Fitting a minibinder to methyltransferase I

How does a small protein grip a surface that mixes greasy side chains, charges and backbone groups in need of hydrogen bonds? It has to cover the first without stranding the others away from water. That is the problem posed by this site on ribosomal RNA small subunit methyltransferase I from Burkholderiales.

Target sequence: MFAGFLPTKNAERLAAVQKLADQPRCTVLLEAPHRIIELAQALALLGERRVTLAREITKQFEDIASMPAHELAAWLQASPQRVKGEFAIVLHPVTVQQESGEAERVLKLLLAELPTRTAVKLAAEITGASRNTLYDRALELKRAAEEE

Starting binder, 63 residues: LSDAQTREILRFAFRFRRRLRRRLGPAADDIGGGAMVFHLEATPAGIRAFERQLEAAFRRLTQ

Computed backbone of the complex, before any changes:
Amino acid sequence: MFAGFLPTKNAERLAAVQKLADQPRCTVLLEAPHRIIELAQALALLGERRVTLAREITKQFEDIASMPAHELAAWLQASPQRVKGEFAIVLHPVTVQQESGEAERVLKLLLAELPTRTAVKLAAEITGASRNTLYDRALELKRAAEEE
Amino acid sequence: LSDAQTREILRFAFRFRRRLRRRLGPAADDIGGGAMVFHLEATPAGIRAFERQLEAAFRRLTQ
Repeated sequence: MFAGFLPTKNAERLAAVQKLADQPRCTVLLEAPHRIIELAQALALLGERRVTLAREITKQFEDIASMPAHELAAWLQASPQRVKGEFAIVLHPVTVQQESGEAERVLKLLLAELPTRTAVKLAAEITGASRNTLYDRALELKRAAEEE
Repeated sequence: LSDAQTREILRFAFRFRRRLRRRLGPAADDIGGGAMVFHLEATPAGIRAFERQLEAAFRRLTQ
């Protein structure tokens, strides 16, 4: 998916990133240097999702870096040179073949036998799904089970 | 995505951004949402189609 520039208002930006967290598609974002830190902070919601950031000051790439989404803001802040230029970000696709159903199925089985943190850790390792996504889902499943 | 596929996607995105900025000025950075959103398949064919879709989007935004 090519999404271009996200909203500049913080609440709207965060909502847009939350929608991206719910879908596994390859996504391309654009950003300006004065907004890149705020975008990177919002992208931390994606947790372990692989991102590639590219920075261009002239007509050539200055730098390309790949990392988990939650590391991006710290990486940018480690050097003032890293926030200069124009930015494009690729959110790598999450493997989700049968995995939305499979990851939830695996998570449910593990939750029946194990503490939540252990079940989430193992489900993420087995299926490749995000720990943060599975943790949130685990809390929902436990809450739903308690309401029955 | 391979490293090569990722670099090709980024090249197309930056070219598009530069062309849009040249045509519309600084306001190009404020264009977002539905006007730009389109599919990108993470396949060789989808990446080749991406360049054509960017050209079509450019025409829509600059006409």

All structures and outcomes here are computed, with the effect of each mutation inferred from a modelled interface and never measured. Target residues are always identified as such, and all others belong to the binder. Each variant is built on the current lead and compared with it, beginning with the starting design.

1. Q: Does changing arginine 7 to tyrosine and valine 37 to tyrosine compromise predicted binding? A: No, it roughly matches the current lead. In the first helix, Tyr7 keeps the arginine's contact with target Ile64 and adds target Phe61. On the strand, Tyr37 still meets target Met1 and also reaches target Ala3. The rings touch more surface without a clear benefit, and neither is kept.

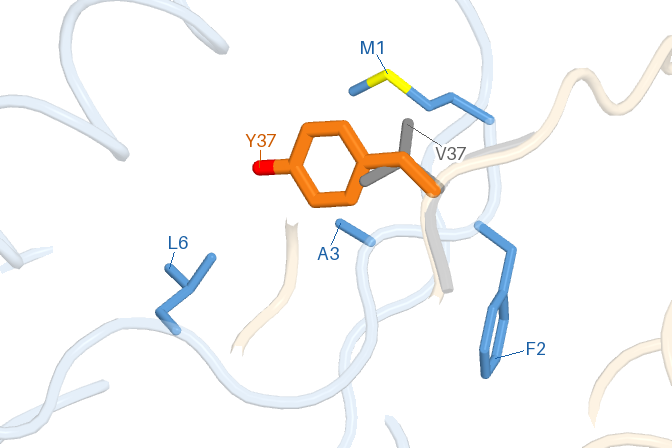
Valine 37 to tyrosine beside target Met1, Phe2, Ala3 and Leu6, with the old side chain gray, the new one orange and target residues blue. Dashes in these pictures mark polar contacts in a single prediction; a bond that most other predictions lack is treated as absent in the text.

2. Q: What does changing leucine 10 to isoleucine and leucine 54 to phenylalanine do to predicted affinity? A: It lowers it. Leu10 lies against target Ala54, Ala88 and Val90, and Leu54, in the third helix, against target Phe2. The variant cannot be placed reliably, so its contacts are unknown. Both replacements are greasy, which suggests a problem of shape at one site or both. The current lead stands.

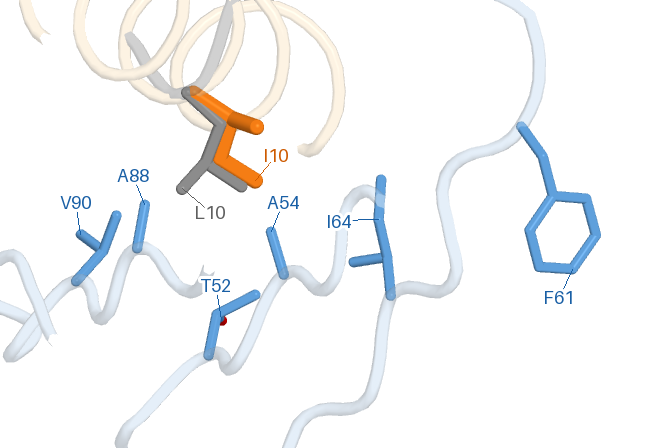
Leucine 10 to isoleucine among target Thr52, Ala54, Ile64, Ala88 and Val90.

3. Q: Is predicted binding preserved on changing phenylalanine 14 to leucine and valine 37 to tryptophan? A: Preserved and improved. Leu14 retains target Ala54, Glu56, Phe87 and Ala88, giving up the ring's contacts with target Phe61 and Glu86. Residue 37 leaves target Met1 to lie against target Phe2 and Ala3, hydrogen bonding to the backbone of each. Thr6, Ile9 and Leu10 also gain contacts, so the helix may sit more snugly. Either mutation could be responsible, and both enter the new lead.

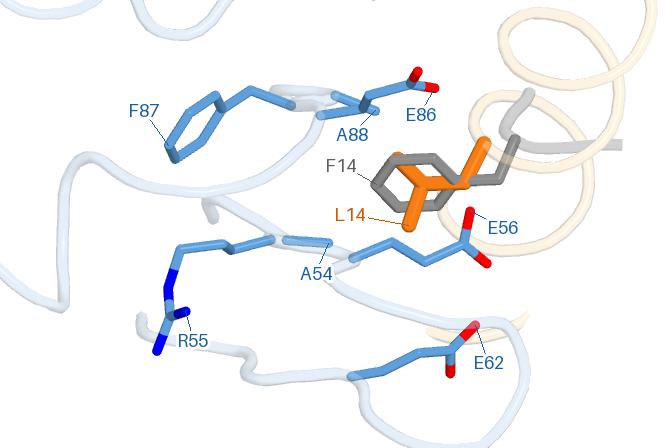
Phenylalanine 14 to leucine near target Ala54, Glu56, Glu86, Phe87 and Ala88.

4. Q: Say we change leucine 10 to asparagine and phenylalanine 38 to methionine. Is a gain, a loss or no real change predicted? A: A large loss, with no dependable binding arrangement. Leu10 covers target Thr52, Ala54, Ala88, Ile89 and Val90, a mostly nonpolar patch that offers an amide few partners. Phe38 rests on target Phe2, an aromatic pairing that methionine cannot reproduce. Either could explain the loss, and both are dropped.

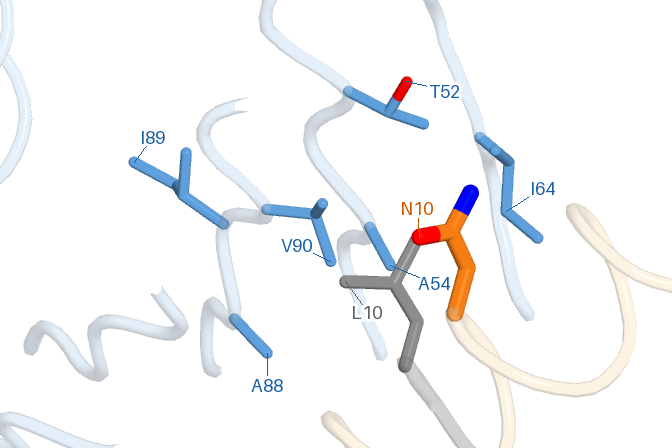
Leucine 10 to asparagine, overlaid on the earlier pose, with target Thr52, Ala54, Ala88, Ile89 and Val90.

5. Q: Which bin takes arginine 11 to lysine with leucine 14 to glutamate: predicted stronger, weaker or unchanged? A: Weaker. The salt bridge from Arg11 to target Glu62 goes, although Arg7 picks up that partner, and Lys11 only grazes target Ile57. Glu14 trades the leucine's pocket for target Ile57, while Arg18 loses its salt bridge to target Glu56. An acid is plausibly unwelcome in a greasy pocket beside that glutamate. The current lead stays.

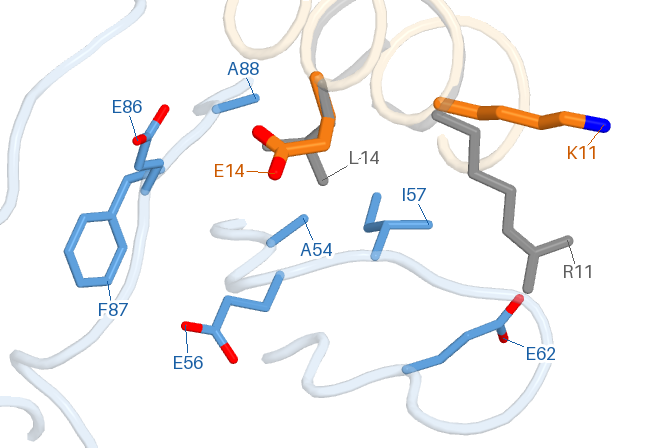
Leucine 14 to glutamate and arginine 11 to lysine, with target Ala54, Glu56, Ile57, Glu62 and Phe87.

6. Q: The claim is that alanine 28 to leucine with leucine 54 to phenylalanine gives a better predicted binder. Agree or disagree? A: Disagree; it is predicted to bind far worse. Ala28, in the second helix, just brushes target Phe5, and Leu54 meets target Phe2. No trustworthy complex emerges to show where the bulkier groups go. Phe54 has now appeared in two losing variants, though never alone. Neither mutation is kept.

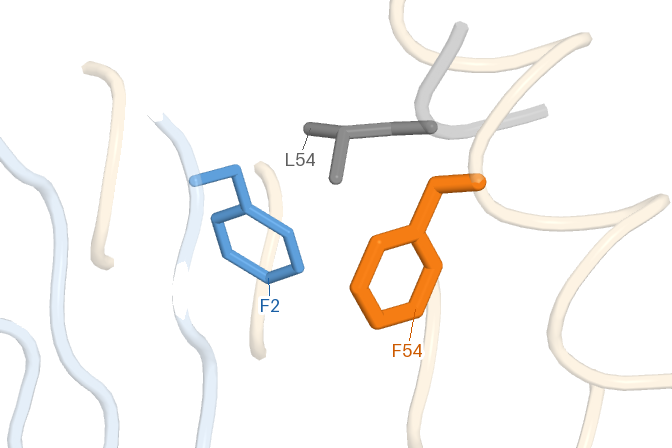
Leucine 54 to phenylalanine, overlaid on the earlier pose, beside target Phe2.

7. Q: Does changing alanine 13 to leucine and glycine 34 to methionine compromise predicted binding? A: Yes, it does. Leu13 firms up the alanine's faint contacts with target Val28, Leu30 and Ala88. In the loop, Gly34 only skims target Ala3, whereas Met34 lies on target Phe5. But the binder moves, taking Thr6 and Ile9 off target Val90 and Phe16 off target Phe2. The added bulk may cost more elsewhere than it earns locally, and the current lead remains.

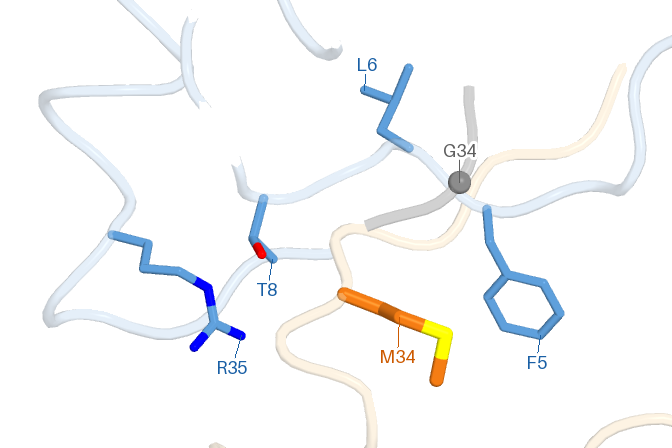
Glycine 34 to methionine, with the old binder overlaid on the new pose, near target Phe5, Leu6, Thr8 and Arg35.

8. Q: What happens to predicted affinity on changing leucine 1 to alanine and alanine 13 to phenylalanine? A: It falls sharply, and the binder's position becomes uncertain. Ala1 has less surface to offer target His92 and Pro93, which Leu1 touches. Phe13 must fit a ring into the space facing target Val28, Leu30 and Ala88. Crowding there would agree with the Leu13 result, but neither variant isolates it. Both mutations are discarded.

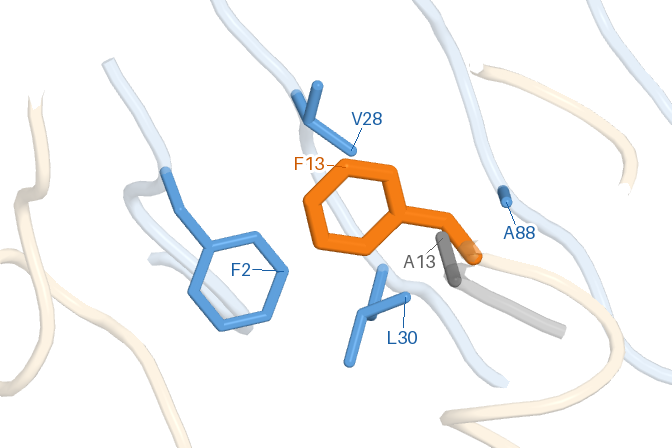
Alanine 13 to phenylalanine, overlaid on the earlier pose, with target Phe2, Val28, Leu30 and Ala88.

9. Q: Is predicted binding preserved with phenylalanine 16 to leucine and methionine 36 to threonine? A: No, it is greatly reduced. Phe16 reaches from the first helix to target Phe2 and Leu30, while Met36, on the strand, touches target Met1. The new complex is too uncertain to read, but two shorter side chains, one of them polar, may leave this greasy area poorly covered. We keep the current lead.

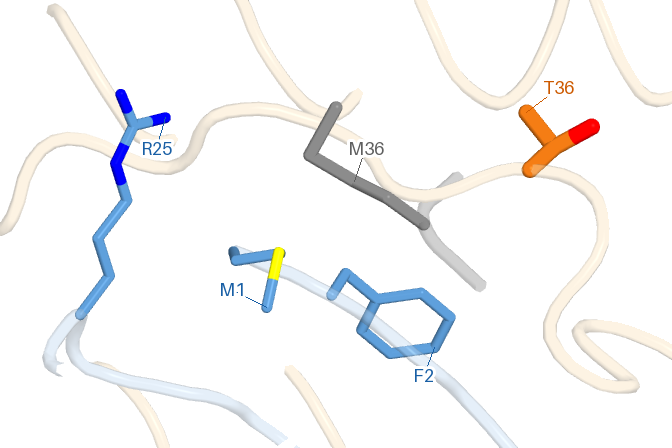
Methionine 36 to threonine near target Met1, Phe2 and Arg25.

10. Q: Suppose we change tryptophan 37 to phenylalanine and histidine 39 to phenylalanine. Predicted gain, loss or no real change? A: No real change. Phe37 touches target Met1, giving up the tryptophan's contacts and hydrogen bonds with target Phe2 and Ala3. Phe39 leans against target Arg25, to which the histidine hydrogen bonds. Gly33 gains a backbone bond to target Phe5, which may help offset these losses. Neither mutation is adopted.

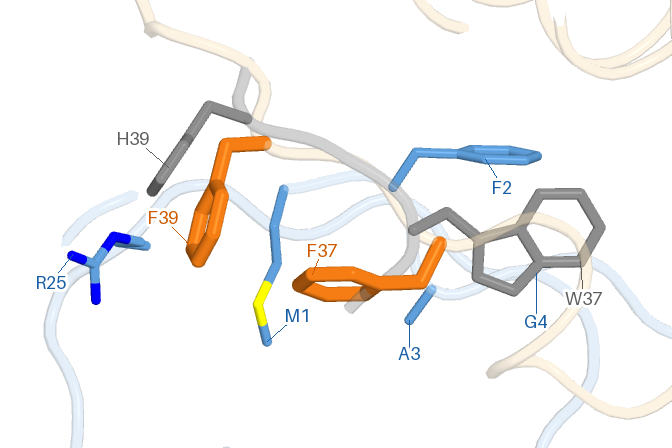
Tryptophan 37 and histidine 39, each to phenylalanine, with target Met1, Phe2, Ala3 and Arg25.

11. Q: Where does phenylalanine 16 to leucine with aspartate 29 to glutamate belong: predicted stronger, weaker or unchanged? A: Much weaker, with no settled placement. The ring facing target Phe2 and Leu30 is again removed. Asp29, in the second helix, touches target Phe5 and bonds through its backbone to target Arg35; glutamate keeps the charge but extends it. Two heavy losses cast suspicion on Leu16 without clearing its partners. The current lead holds.

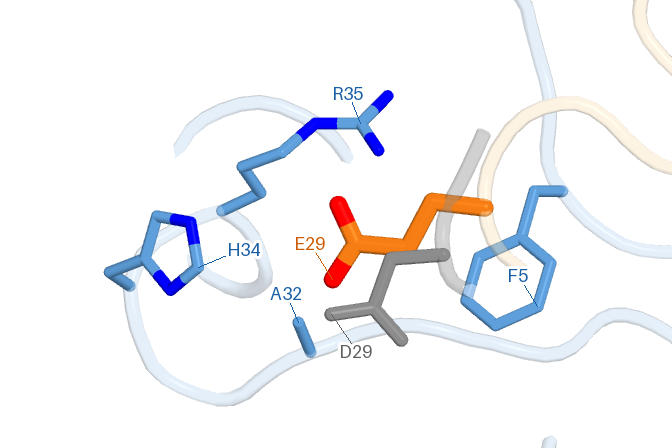
Aspartate 29 to glutamate among target Phe5, Ala32, His34 and Arg35.

12. Q: Someone claims that aspartate 3 to glutamate with tryptophan 37 to valine improves predicted binding. Do we agree? A: Yes, it is predicted to bind better. Neither acid at position 3 makes lasting contact with the target. The binder resettles, with Val37 pairing its backbone with target Ala3 and Gly4 and nestling against target Ala3, Leu6 and Leu29. Ile31 gains target Phe5, while Phe16 loses target Phe2. Valine favors strands and may suit this new position, although the starting design had it without these bonds. Both mutations are carried forward.

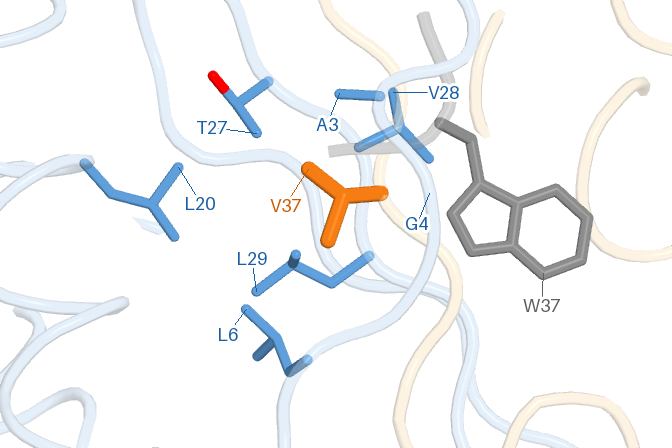
Tryptophan 37 to valine, with the old binder overlaid on the new pose, near target Ala3, Gly4, Leu6 and Leu29.

13. Q: Is predicted binding compromised by leucine 1 to asparagine and leucine 40 to methionine? A: No, it improves. Asn1 keeps target His92 but lets go of target Pro93. At the strand's end, Met40 preserves the leucine's contact and backbone bond with target Cys26 and also reaches target Val28, perhaps because it is longer and more flexible. Gly34 gains a backbone bond to target Leu6, and Ala42 meets target Cys26. The pair shares the credit and joins the lead.

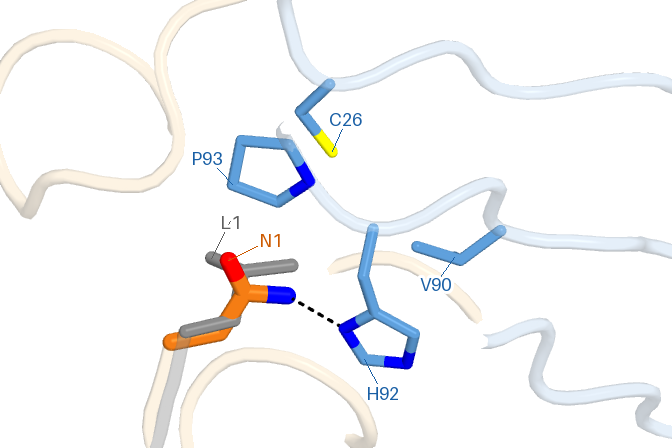
Leucine 1 to asparagine, with target Cys26, Val90, His92 and Pro93.

14. Q: What do alanine 35 to valine and phenylalanine 38 to tryptophan do to predicted affinity? A: They lower it. Val35 adds target Leu29 and Leu39 to the alanine's contacts, but loses a backbone bond to target Glu31. Trp38 spreads from target Phe2 onto target Met1 and Leu30. Meanwhile the backbone bonds from Gly33 to target Arg35 and from Gly34 to target Leu6 disappear. The larger groups may be prying the loop away, and neither is retained.

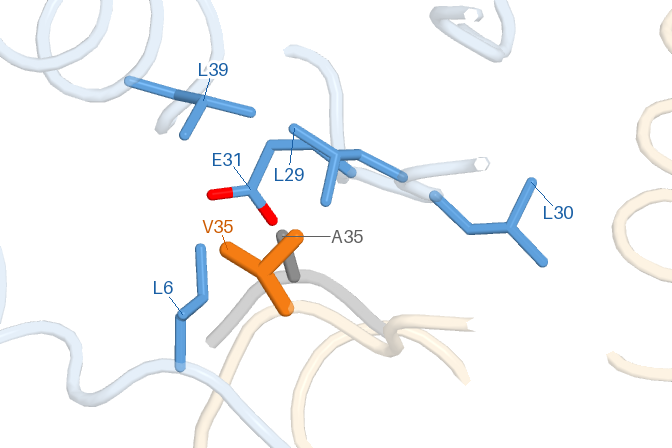
Alanine 35 to valine among target Leu6, Leu29, Leu30, Glu31 and Leu39.

15. Q: Is predicted binding preserved after leucine 14 to methionine and glutamate 41 to alanine? A: No, it drops steeply. Met14 keeps much of the leucine's pocket but misses target Ala54 and Phe61. Ala41, just past the strand, cannot form the glutamate's salt bridge to target Arg25. Ile9, Asp29 and Ile31 lose contacts too, though Phe16 and Arg17 gain some. Poorer filling, the missing charge or both may be responsible. The current lead is unchanged.

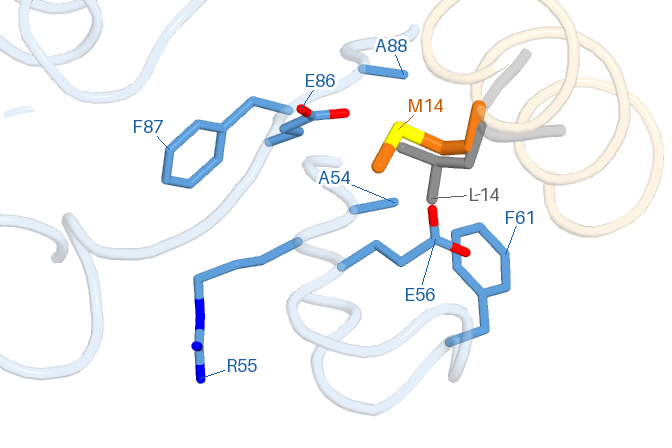
Leucine 14 to methionine near target Ala54, Glu56, Phe61, Glu86, Phe87 and Ala88.

16. Q: Say we change arginine 11 to tyrosine and glycine 34 to serine. Predicted gain, loss or no real change? A: A large loss. Tyr11 settles against target Phe61, which the arginine only brushes. Ser34, however, loses the glycine's backbone bond to target Leu6 and finds no stable partner, while Asp29 and Ile31 slip from target His34 and Phe5. As with Met34, the loop may need a shape that glycine adopts most easily, though neither variant tests this alone. Both mutations are set aside.

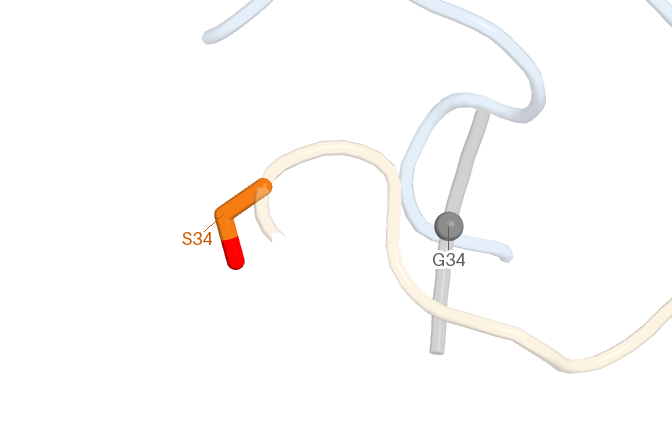
Glycine 34 to serine, with the old binder overlaid on the new pose.

The best design is variant 13, which has a confidently modelled interface and is predicted to bind far better than the start. It carries leucine 1 to asparagine, aspartate 3 to glutamate, phenylalanine 14 to leucine and leucine 40 to methionine, with position 37 back at valine.

Final sequence: NSEAQTREILRFALRFRRRLRRRLGPAADDIGGGAMVFHMEATPAGIRAFERQLEAAFRRLTQ

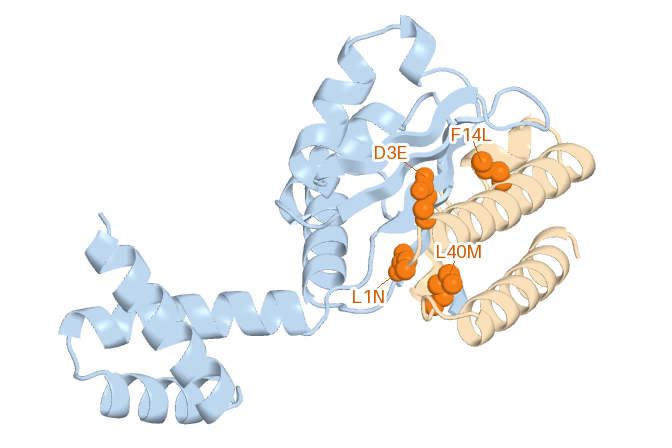
The final complex, with the target pale blue, the binder pale orange and side chains that differ from the start as orange spheres.

What does this target want? Since mutations came in pairs, each preference is an inference. The predictions favor a helix that sets Leu10 and Leu14 on the nonpolar patch around target Ala54 and Ala88, with Phe16 against target Leu30. They also favor a strand paired with the target's backbone, carrying compact Val37 toward target Leu6 and Leu29, Phe38 on target Phe2 and flexible Met40 against target Cys26 and Val28. Before that strand, small Gly34 and Ala35 let the loop bond to target Leu6.

Around this core, the favored design matches charges: Arg17 and Arg21 with target Glu86, Arg18 with target Glu56, Asp30 with target Arg35, and Glu41 with target Arg25. The predictions discourage polar groups at 10 and 14, a smaller side chain at 16, and extra bulk at 13, 34, 35 and 54. Above all, they favor side chains that fit while leaving the backbone's hydrogen bonds intact.